# Minibinder replacements against a DUF7674 domain protein

The starting design is a 74-residue helical minibinder that lays its first two helices and their connecting loop against the target, a DUF7674 domain-containing protein from Sediminibacterium ginsengisoli. All structures and outcomes here come from computation, not from experiment.

Target: MRFNHLSIDEVFKLLTQFNSDLNKFFAQYLQQEYSDLEKERLYYLDIAEIGRFIISNIETKTHIFTNFFVQVELILSNCDTDIENLVVVGLFESLQNSSSGKVDYHTYFDKWLLPVSKDKWNRLIDQWEGQKLTRD

Starting design: MSEEKKRIAEKIVERFLRQLELSMRTNKPSKEEIIERYLERFKEMIEEQAENDEERELWEEKYEEFKERAEELL

The two are predicted to dock like this:
């Protein structure tokens, strides 16, 4: 049976509202970025800010990662292609790009990535690095 | 520069272009505005990633490549 797909607004709520610090951060970002009511949302840039928040917490607040990646798994298990692209191309690439110089994204997130997320995460790495992963 | 930074730098233009193209599918905002906002985000990434002049030069080369290819989508 096909699940009714999450709206983009529901995706952002799932990713942010479970934790008060993340929710406050994202609300402040939206207020700052979109104070002009005529400015259109760029969801790929908006979701990348969530990724940057997660990376900024690597050293001090990793306790929130379990719930965060539970939300990611829920979304990826219940979404259409547009939402999947938003999470994989927007969020996961942001996490990988922002992790540079801080953690090795090939393995660091393995302890929090649930099955659907881990499959998409590894496929994304293979897409960009398949040729380079075999060089030593 | 670390091997991780080299991997990201080699692919960063393609990663940004893919997000840009996905963002353009909605026809809102205009392509010109979308490109402008992605160029600004790329500059922010440079300020976060570059730790010395050699790295900054590499990232600025990638910025110019991204800008040229993004403008071809207009």
């Amino acid at each position: 049976m096909r699940f009714n797909h999450l709206s983009i607004d529901e995706v952002f709520k799932l990713l942010t509202q479970f934790n008060s610090d993340l929710n406050k951060f994202f609300a402040q970002y939206l207020q700052q970025e979109y104070s002009d009511l005529e400015k259109e949302r760029l969801y790929y840039l908006d979701i990348a800010e969530i990724g940057r928040f997660i990376i900024s917490n690597i050293e001090t607040k990793t306790h929130i990662f379990t719930n965060f990646f539970v939300q990611v798994e829920l979304i990826l298990s219940n979404c259409d292609t547009d939402i999947e692209n938003l999470v994989v191309v927007g969020l996961f690439e942001s996490l990988q790009n922002s992790s540079s110089g801080k953690v090795d994204y090939h393995t660091y997130f393995d302890k929090w990535l649930l099955p659907v997320s881990k499959d998409k995460w590894n496929r994304l790495i293979d897409q960009w690095e398949g040729q380079k992963l075999t060089r030593d | 520069m670390s091997e991780e930074k080299k991997r990201i730098a080699e692919k960063i233009v393609e990663r940004f272009l893919r997000q840009l193209e996905l963002s353009m599918r909605t026809n809102k905002p205009s392509k010109e505005e979308i490109i402008e906002r992605y160029l600004e985000r790329f500059k922010e990434m440079i300020e976060e990633q570059a730790e010395n002049d050699e790295e900054r030069e590499l990232w600025e080369e990638k910025y110019e490549e991204f800008k040229e290819r993004a403008e071809e989508l207009l």

On binder helix 1, Arg15 hydrogen-bonds to target Gln96 and Asn97, while Arg18 forms a salt bridge with target Glu93 and a hydrogen bond with Gln127. Both rest against the target's Trp128. The binder's loop and helix 2 cover target Glu40, Leu42 and Leu45, with salt bridges from binder Arg41 to target Glu49 and from binder Glu48 to target Arg52.

Each mutant is made from, and compared with, the best design so far. Replaced residues are always the binder's.

## 1. Gln19Phe/Glu48Ser

Gln19 in helix 1 hydrogen-bonds to the backbone of target Val89, and Glu48 in helix 2 pairs with target Arg52. The mutant ranks far lower. Phe19 lies against target Tyr44, Val89 and Gly90, but the salt bridge to Arg52 is gone, as is binder Arg15's bond to Asn97. Either the bulky ring or the missing charge could be responsible.

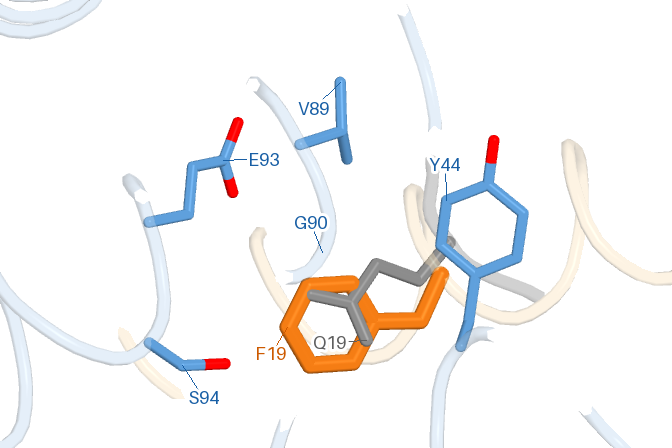
Gln19Phe near target Tyr44, Val89 and Gly90, with the old side chain gray, the new one orange and target residues blue. Only one of the repeated predictions is pictured each time, with dashes for its possible hydrogen bonds; a bond that most other predictions lack is treated as absent in the text.

## 2. Glu4Tyr/Glu10Gln

In helix 1, Glu4 touches target Tyr105 and sits near the like-charged Asp104, while Glu10 has no steady partner. Predicted affinity is about unchanged. Tyr4 only grazes target Gly101, Arg135 and Asp136, and Gln10 stays free, so relieving the charge repulsion brings no evident gain.

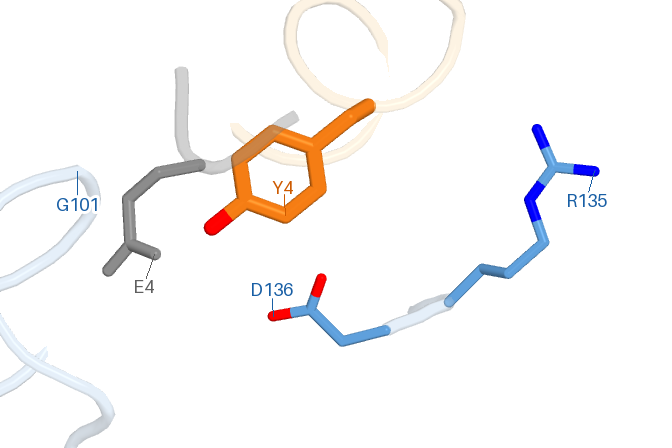
Glu4Tyr near target Gly101, Arg135 and Asp136, with the old binder overlaid on the new pose.

## 3. Glu10Gln/Asn27Gln

Neither Glu10 nor the loop residue Asn27 makes lasting contact with the target. The modelled interface improves, and both replacements are kept. Gln27 reaches target Leu42 and Tyr43 and hydrogen-bonds to the Tyr43 backbone, while binder Gln19 gains bonds to target Gly90 and Ser94. Since Gln10 still touches nothing, the longer amide at 27 is the likelier cause.

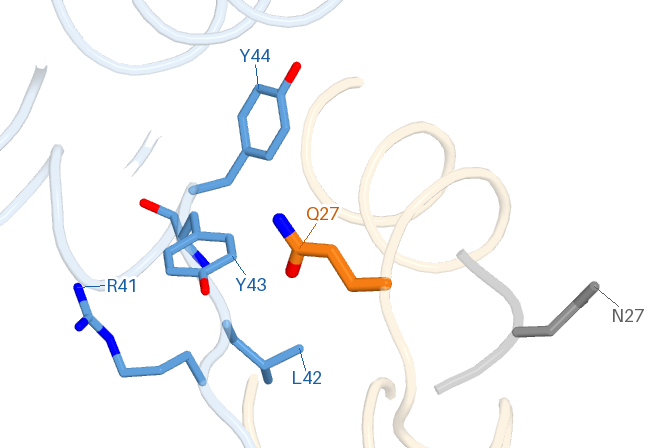
Asn27Gln beside target Leu42 and Tyr43, with the old binder overlaid on the new pose.

## 4. Lys11Ile/Gln19Ser

Lys11 in helix 1 now forms a salt bridge with target Glu129, and Gln19 bonds to target Val89, Gly90 and Ser94. Predicted affinity increases, making this the best design so far. Ile11 rests on target Trp128, whereas Ser19 only brushes Tyr44 and Val89. Nonpolar contact with the indole, or less crowding at 19, may outweigh the lost polar bonds.

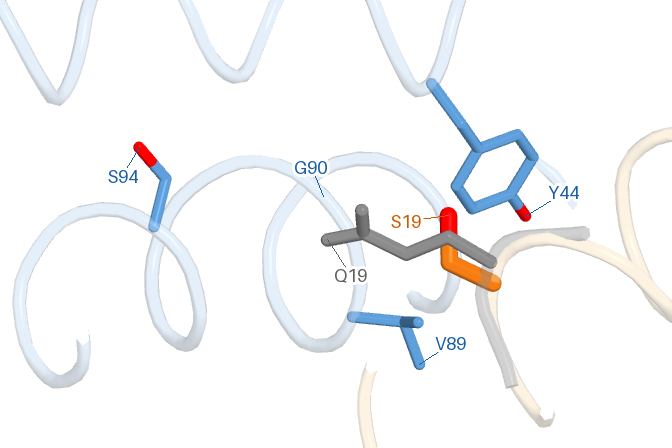
Gln19Ser near target Tyr44, Val89, Gly90 and Ser94.

## 5. Arg15Tyr/Arg18Met

These helix 1 arginines supply the polar links to target Glu93, Gln96, Asn97 and Gln127. By the model, the mutant is far less likely to bind. Tyr15 hydrogen-bonds instead to the backbone of target Leu124 and Trp128, and Met18 retains only Val89. Removing both positive charges beside the acidic Glu93 is probably costly.

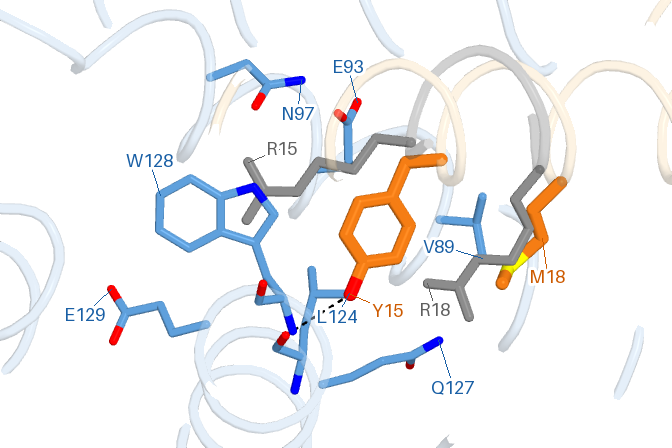
Arg15Tyr/Arg18Met among target Val89, Glu93, Gln127 and Trp128.

## 6. Lys28Tyr/Tyr38Arg

Lys28 in the loop lies against target Glu40, and Tyr38 in helix 2 against target Leu45. The modelled interface deteriorates sharply. Tyr28 hardly reaches Glu40, and binder Arg37 loses its bond to that residue's backbone. Arg38 still meets Leu45, but a charged group may cover a leucine less well than a ring does.

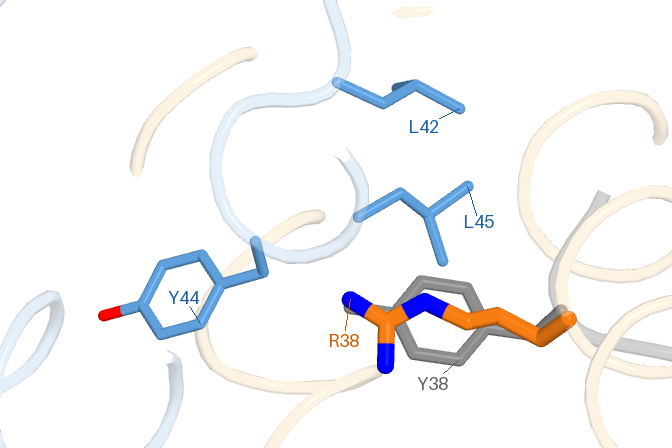
Tyr38Arg beside target Leu42, Tyr44 and Leu45.

## 7. Glu14Ala/Arg15Ile

Both helix 1 residues touch target Trp128, and Arg15 also bonds to Gln96 and Asn97. Predicted affinity decreases greatly. Ala14 and Ile15 still contact Trp128, but isoleucine has no side-chain donor for the two target amides, which suggests that packing alone is insufficient at 15.

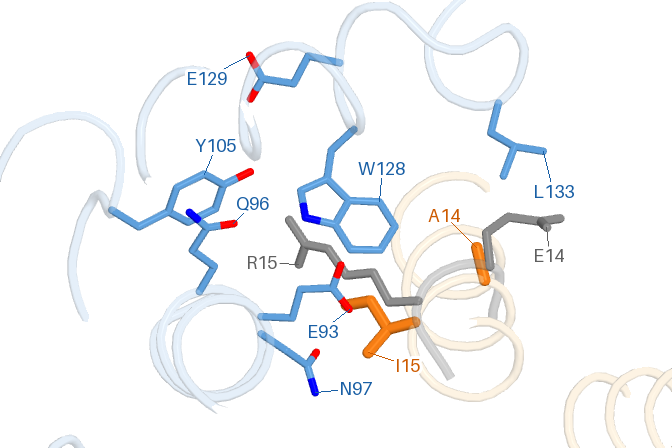
Glu14Ala/Arg15Ile near target Gln96, Asn97 and Trp128.

## 8. Ile8Met/Gln49Arg/Leu58His

Ile8 in helix 1 has no steady target contact at this stage, nor does Leu58 in helix 3. Gln49 in helix 2 bonds to the backbone of target Asn97. This mutant ranks higher, and all three replacements carry forward. Met8 extends to target Asn97 and Ser100, Arg49 preserves the backbone bond, and His58 has no partner. Methionine's reach is a plausible explanation, though it is not tested alone.

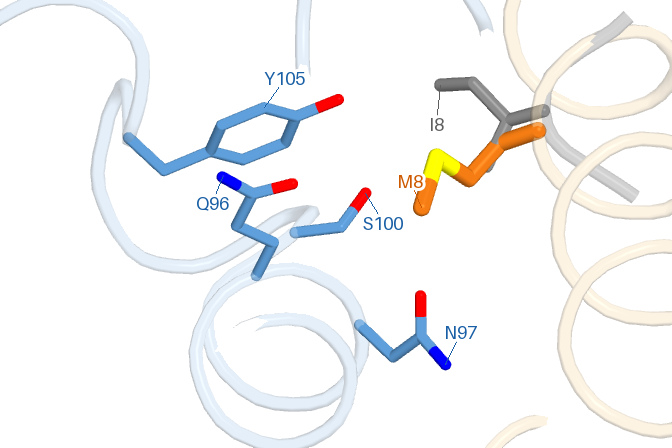
Ile8Met beside target Asn97 and Ser100.

## 9. Gln27His/Arg49Lys

Gln27 holds target Leu42 and Tyr43, and Arg49 bonds to the target's Asn97 backbone. The ranking stays about level. His27 loses its contacts, while Lys49 bonds to the backbone of both Asn97 and Ser100. The changes may offset each other, or the Gln27 contacts may matter less than mutant 3 implies.

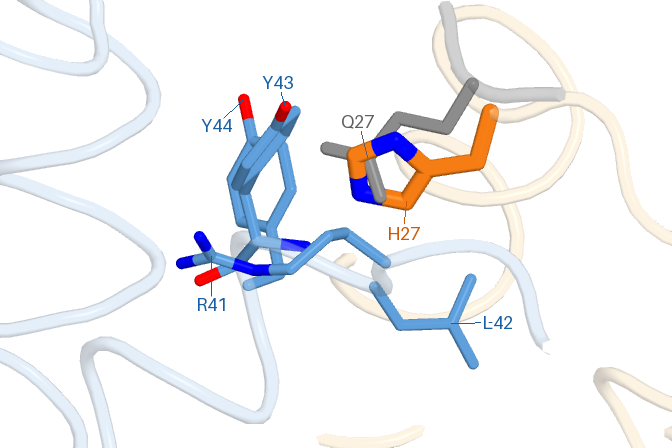
Gln27His near target Leu42 and Tyr43.

## 10. Met8Ile/Lys28Ser/Arg49Phe

Met8 touches target Asn97 and Ser100, Lys28 touches Glu40, and Arg49 bonds to the Asn97 backbone. Predicted affinity decreases. All three new side chains make only glancing contact, and Phe49 cannot donate the hydrogen bond that glutamine, arginine and lysine each provide. The loss may be shared among the three sites.

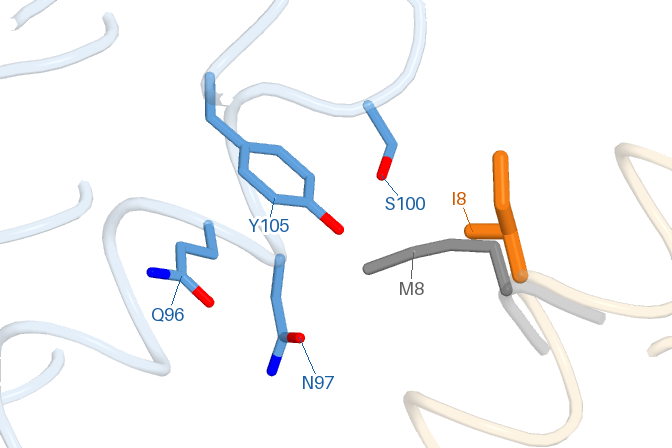
Met8Ile near target Asn97 and Ser100.

## 11. Ile11Trp/Lys28Phe

Ile11 sits against target Trp128 and Leu133, and Lys28 against Glu40. The result ranks much lower. Trp11 keeps Trp128 but trades Leu133 for Glu129, and Phe28 scarcely meets Glu40. The indole may be too large for its site, and the loop also gives up a positive charge beside an acid.

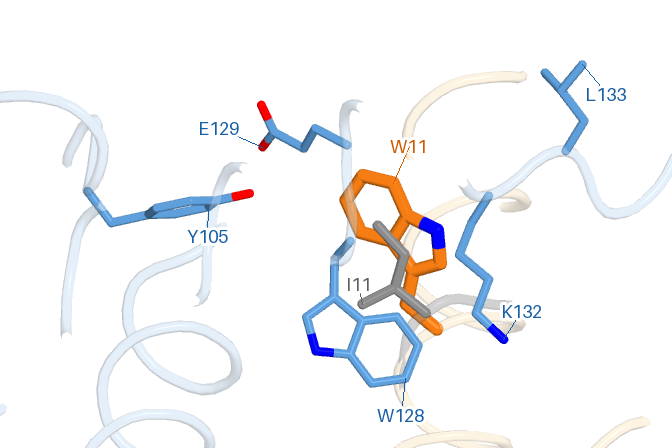
Ile11Trp near target Trp128, Glu129 and Leu133.

## 12. Arg41Lys/Arg56Lys

Arg41 in helix 2 forms salt bridges with target Glu33 and Glu49 and hydrogen bonds with Tyr29 and the Leu45 backbone. Arg56 in helix 3 has no target partner. The modelled interface is about as good as before. Lys41 keeps only the Leu45 contact and the Glu49 salt bridge, so these may be the interactions that count.

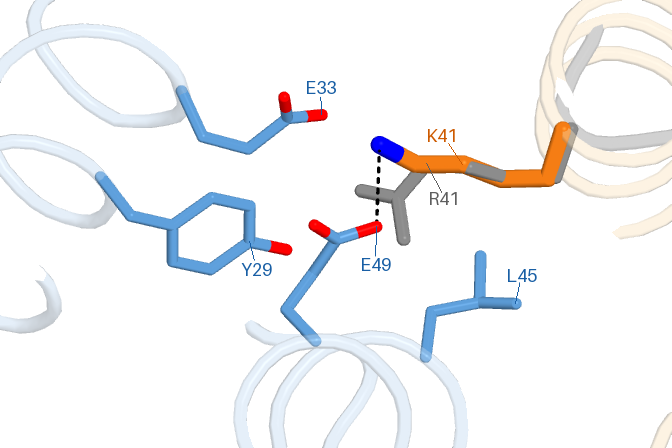
Arg41Lys among target Tyr29, Glu33, Leu45 and Glu49.

## 13. Arg7Tyr/Arg15Leu

Arg7 in helix 1 touches target Leu133, and Arg15 bonds to Gln96 and Asn97. The model makes binding much less likely. Tyr7 shifts to target Lys132, and Leu15 lies on Glu93 and Trp128 without hydrogen bonds. As with isoleucine, a purely nonpolar residue seems a poor match here.

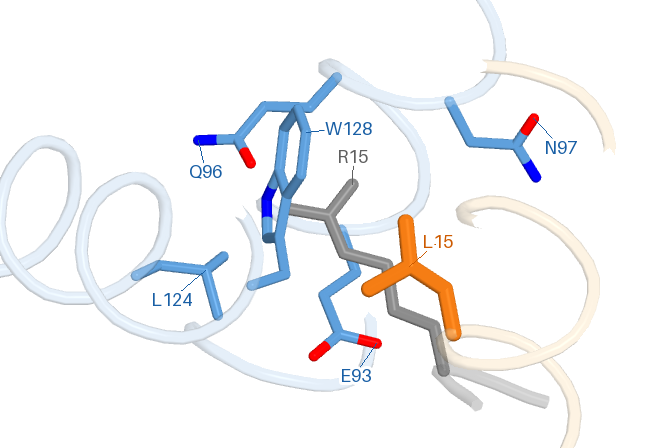
Arg15Leu near target Glu93, Gln96, Asn97 and Trp128.

## 14. Glu14Arg/Arg18Pro

Glu14 and Arg18 both rest on target Trp128, with Arg18 also bound to Glu93 and Gln127. The mutant ranks far lower. No reliable binding pose emerges, so new contacts cannot be assigned. Proline probably distorts helix 1 as well as removing the salt bridge.

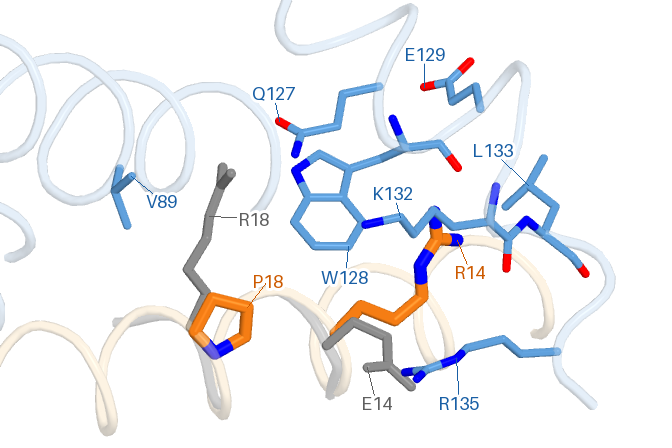
Glu14Arg/Arg18Pro laid onto the earlier design's pose, near target Val89, Gln127 and Trp128.

## 15. Arg15Asn/Lys28His

Arg15 links target Gln96 and Asn97, while Lys28 lies on Glu40. There is a large decrease in predicted affinity. Asn15 hydrogen-bonds to target Asn97 and Trp128 but misses Gln96, and His28 makes little contact. Polarity alone apparently does not replace arginine's length and charge, although His28 may contribute to the loss.

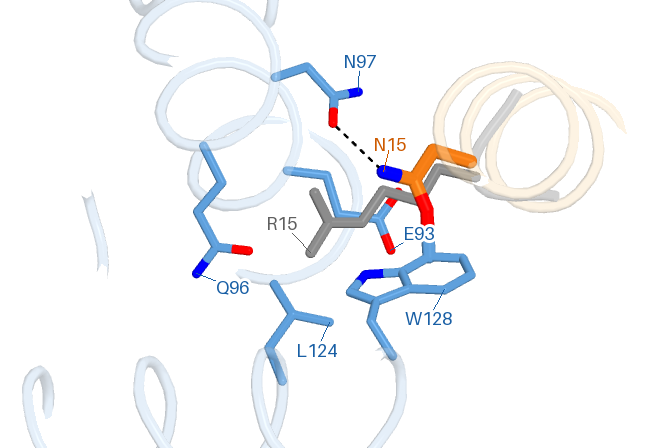
Arg15Asn near target Gln96, Asn97 and Trp128.

## 16. Met8Asn/Arg18Met

Met8 covers target Asn97 and Ser100, and Arg18 engages Glu93, Gln127 and Trp128. The modelled interface deteriorates greatly. Asn8 loses contact, Met18 touches only target Tyr44 and Val89, and binder Glu48 parts from target Arg52. Methionine has much of arginine's length but no charge, which points to the Glu93 salt bridge as one likely loss.

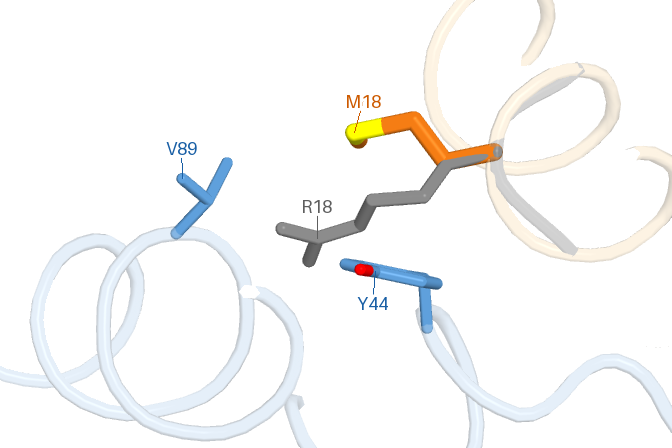
Arg18Met near target Tyr44 and Val89, with the old binder overlaid on the new pose.

## 17. Arg7Val/Ile11Trp/Ile34Ala

Arg7 and Ile11 touch target Leu133, Ile11 also meets Trp128, and Ile34 in helix 2 lies on target Leu42. Predicted affinity decreases steeply. The binder adopts a different pose, with Trp11 against target Leu45, Ala48 and Glu93, and with Val7 and Ala34 out of contact. Altering nonpolar contacts on both helices may destabilize the original arrangement.

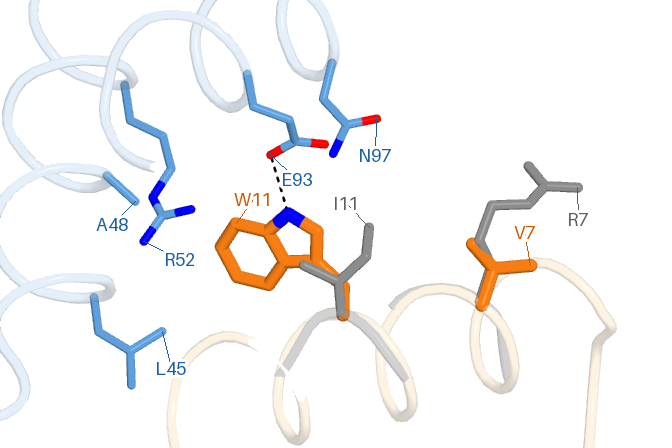
Arg7Val/Ile11Trp with target Leu45, Ala48 and Glu93, the old binder overlaid on the new pose.

## 18. Arg18Trp/Ser19Lys/Gln27Phe

Arg18 pairs with target Glu93, Ser19 skims Tyr44 and Val89, and Gln27 bonds to the Tyr43 backbone. This mutant ranks much lower. Trp18 contacts target Val89, Leu124, Gln127 and Trp128, and Phe27 meets the target's Ile8, Tyr43 and Tyr44. Binder Lys19 and Arg15 both form salt bridges with Glu93, but Arg15 loses its bond to Gln96. The added bulk may unsettle helix 1, and charge supplied from other positions does not rescue the design.

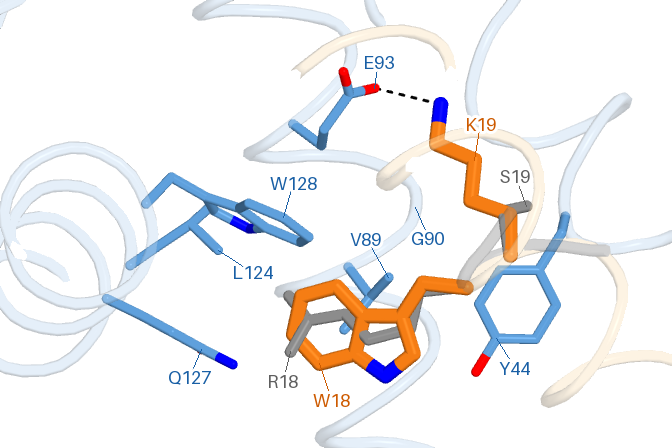
Arg18Trp/Ser19Lys among target Tyr44, Val89, Glu93 and Trp128.

## The final design and what the target wants

The best design overall is mutant 8, which carries Ile8Met/Glu10Gln/Lys11Ile/Gln19Ser/Asn27Gln/Gln49Arg/Leu58His. It ranks far higher than the start, and its interface is predicted with confidence.

Final design: MSEEKKRMAQIIVERFLRSLELSMRTQKPSKEEIIERYLERFKEMIEERAENDEEREHWEEKYEEFKERAEELL

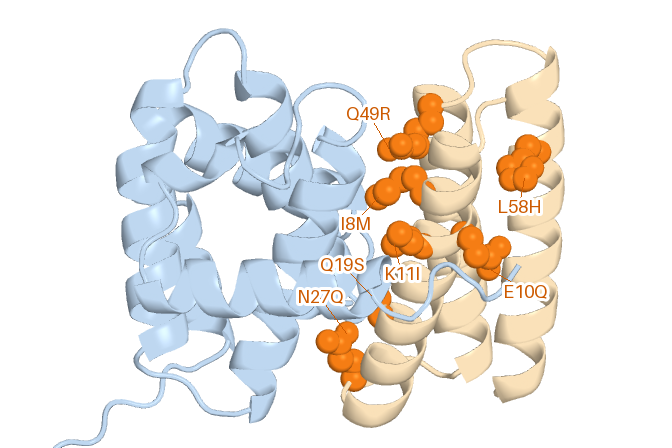
The final complex, with the target pale blue, the binder pale orange and side chains that differ from the start as orange spheres.

The predictions favor arginine at binder positions 15 and 18, where long, charged side chains can lie on target Trp128 and Val89 while bonding to Glu93, Gln96, Asn97 and Gln127. Every mutant replacing either ranks far lower, though each also carries another replacement. Around this core, they favor methionine at 8, a compact hydrophobic residue at 11 and a small residue at 19.

In the loop and helix 2, the favored pattern is lysine at 28 beside target Glu40, with Ile34 and Tyr38 covering target Leu42 and Leu45. It also includes a positive charge at 41 for target Glu49, glutamate at 48 for target Arg52, and a hydrogen-bond donor at 49. Glutamine at 27 may help, but appears less essential.

The predictions argue against proline in helix 1 and against aromatic rings at 11, 15, 18, 19 and 28, although these were tested only in combination. On this target, added packing does not appear to compensate for losing the central arginines.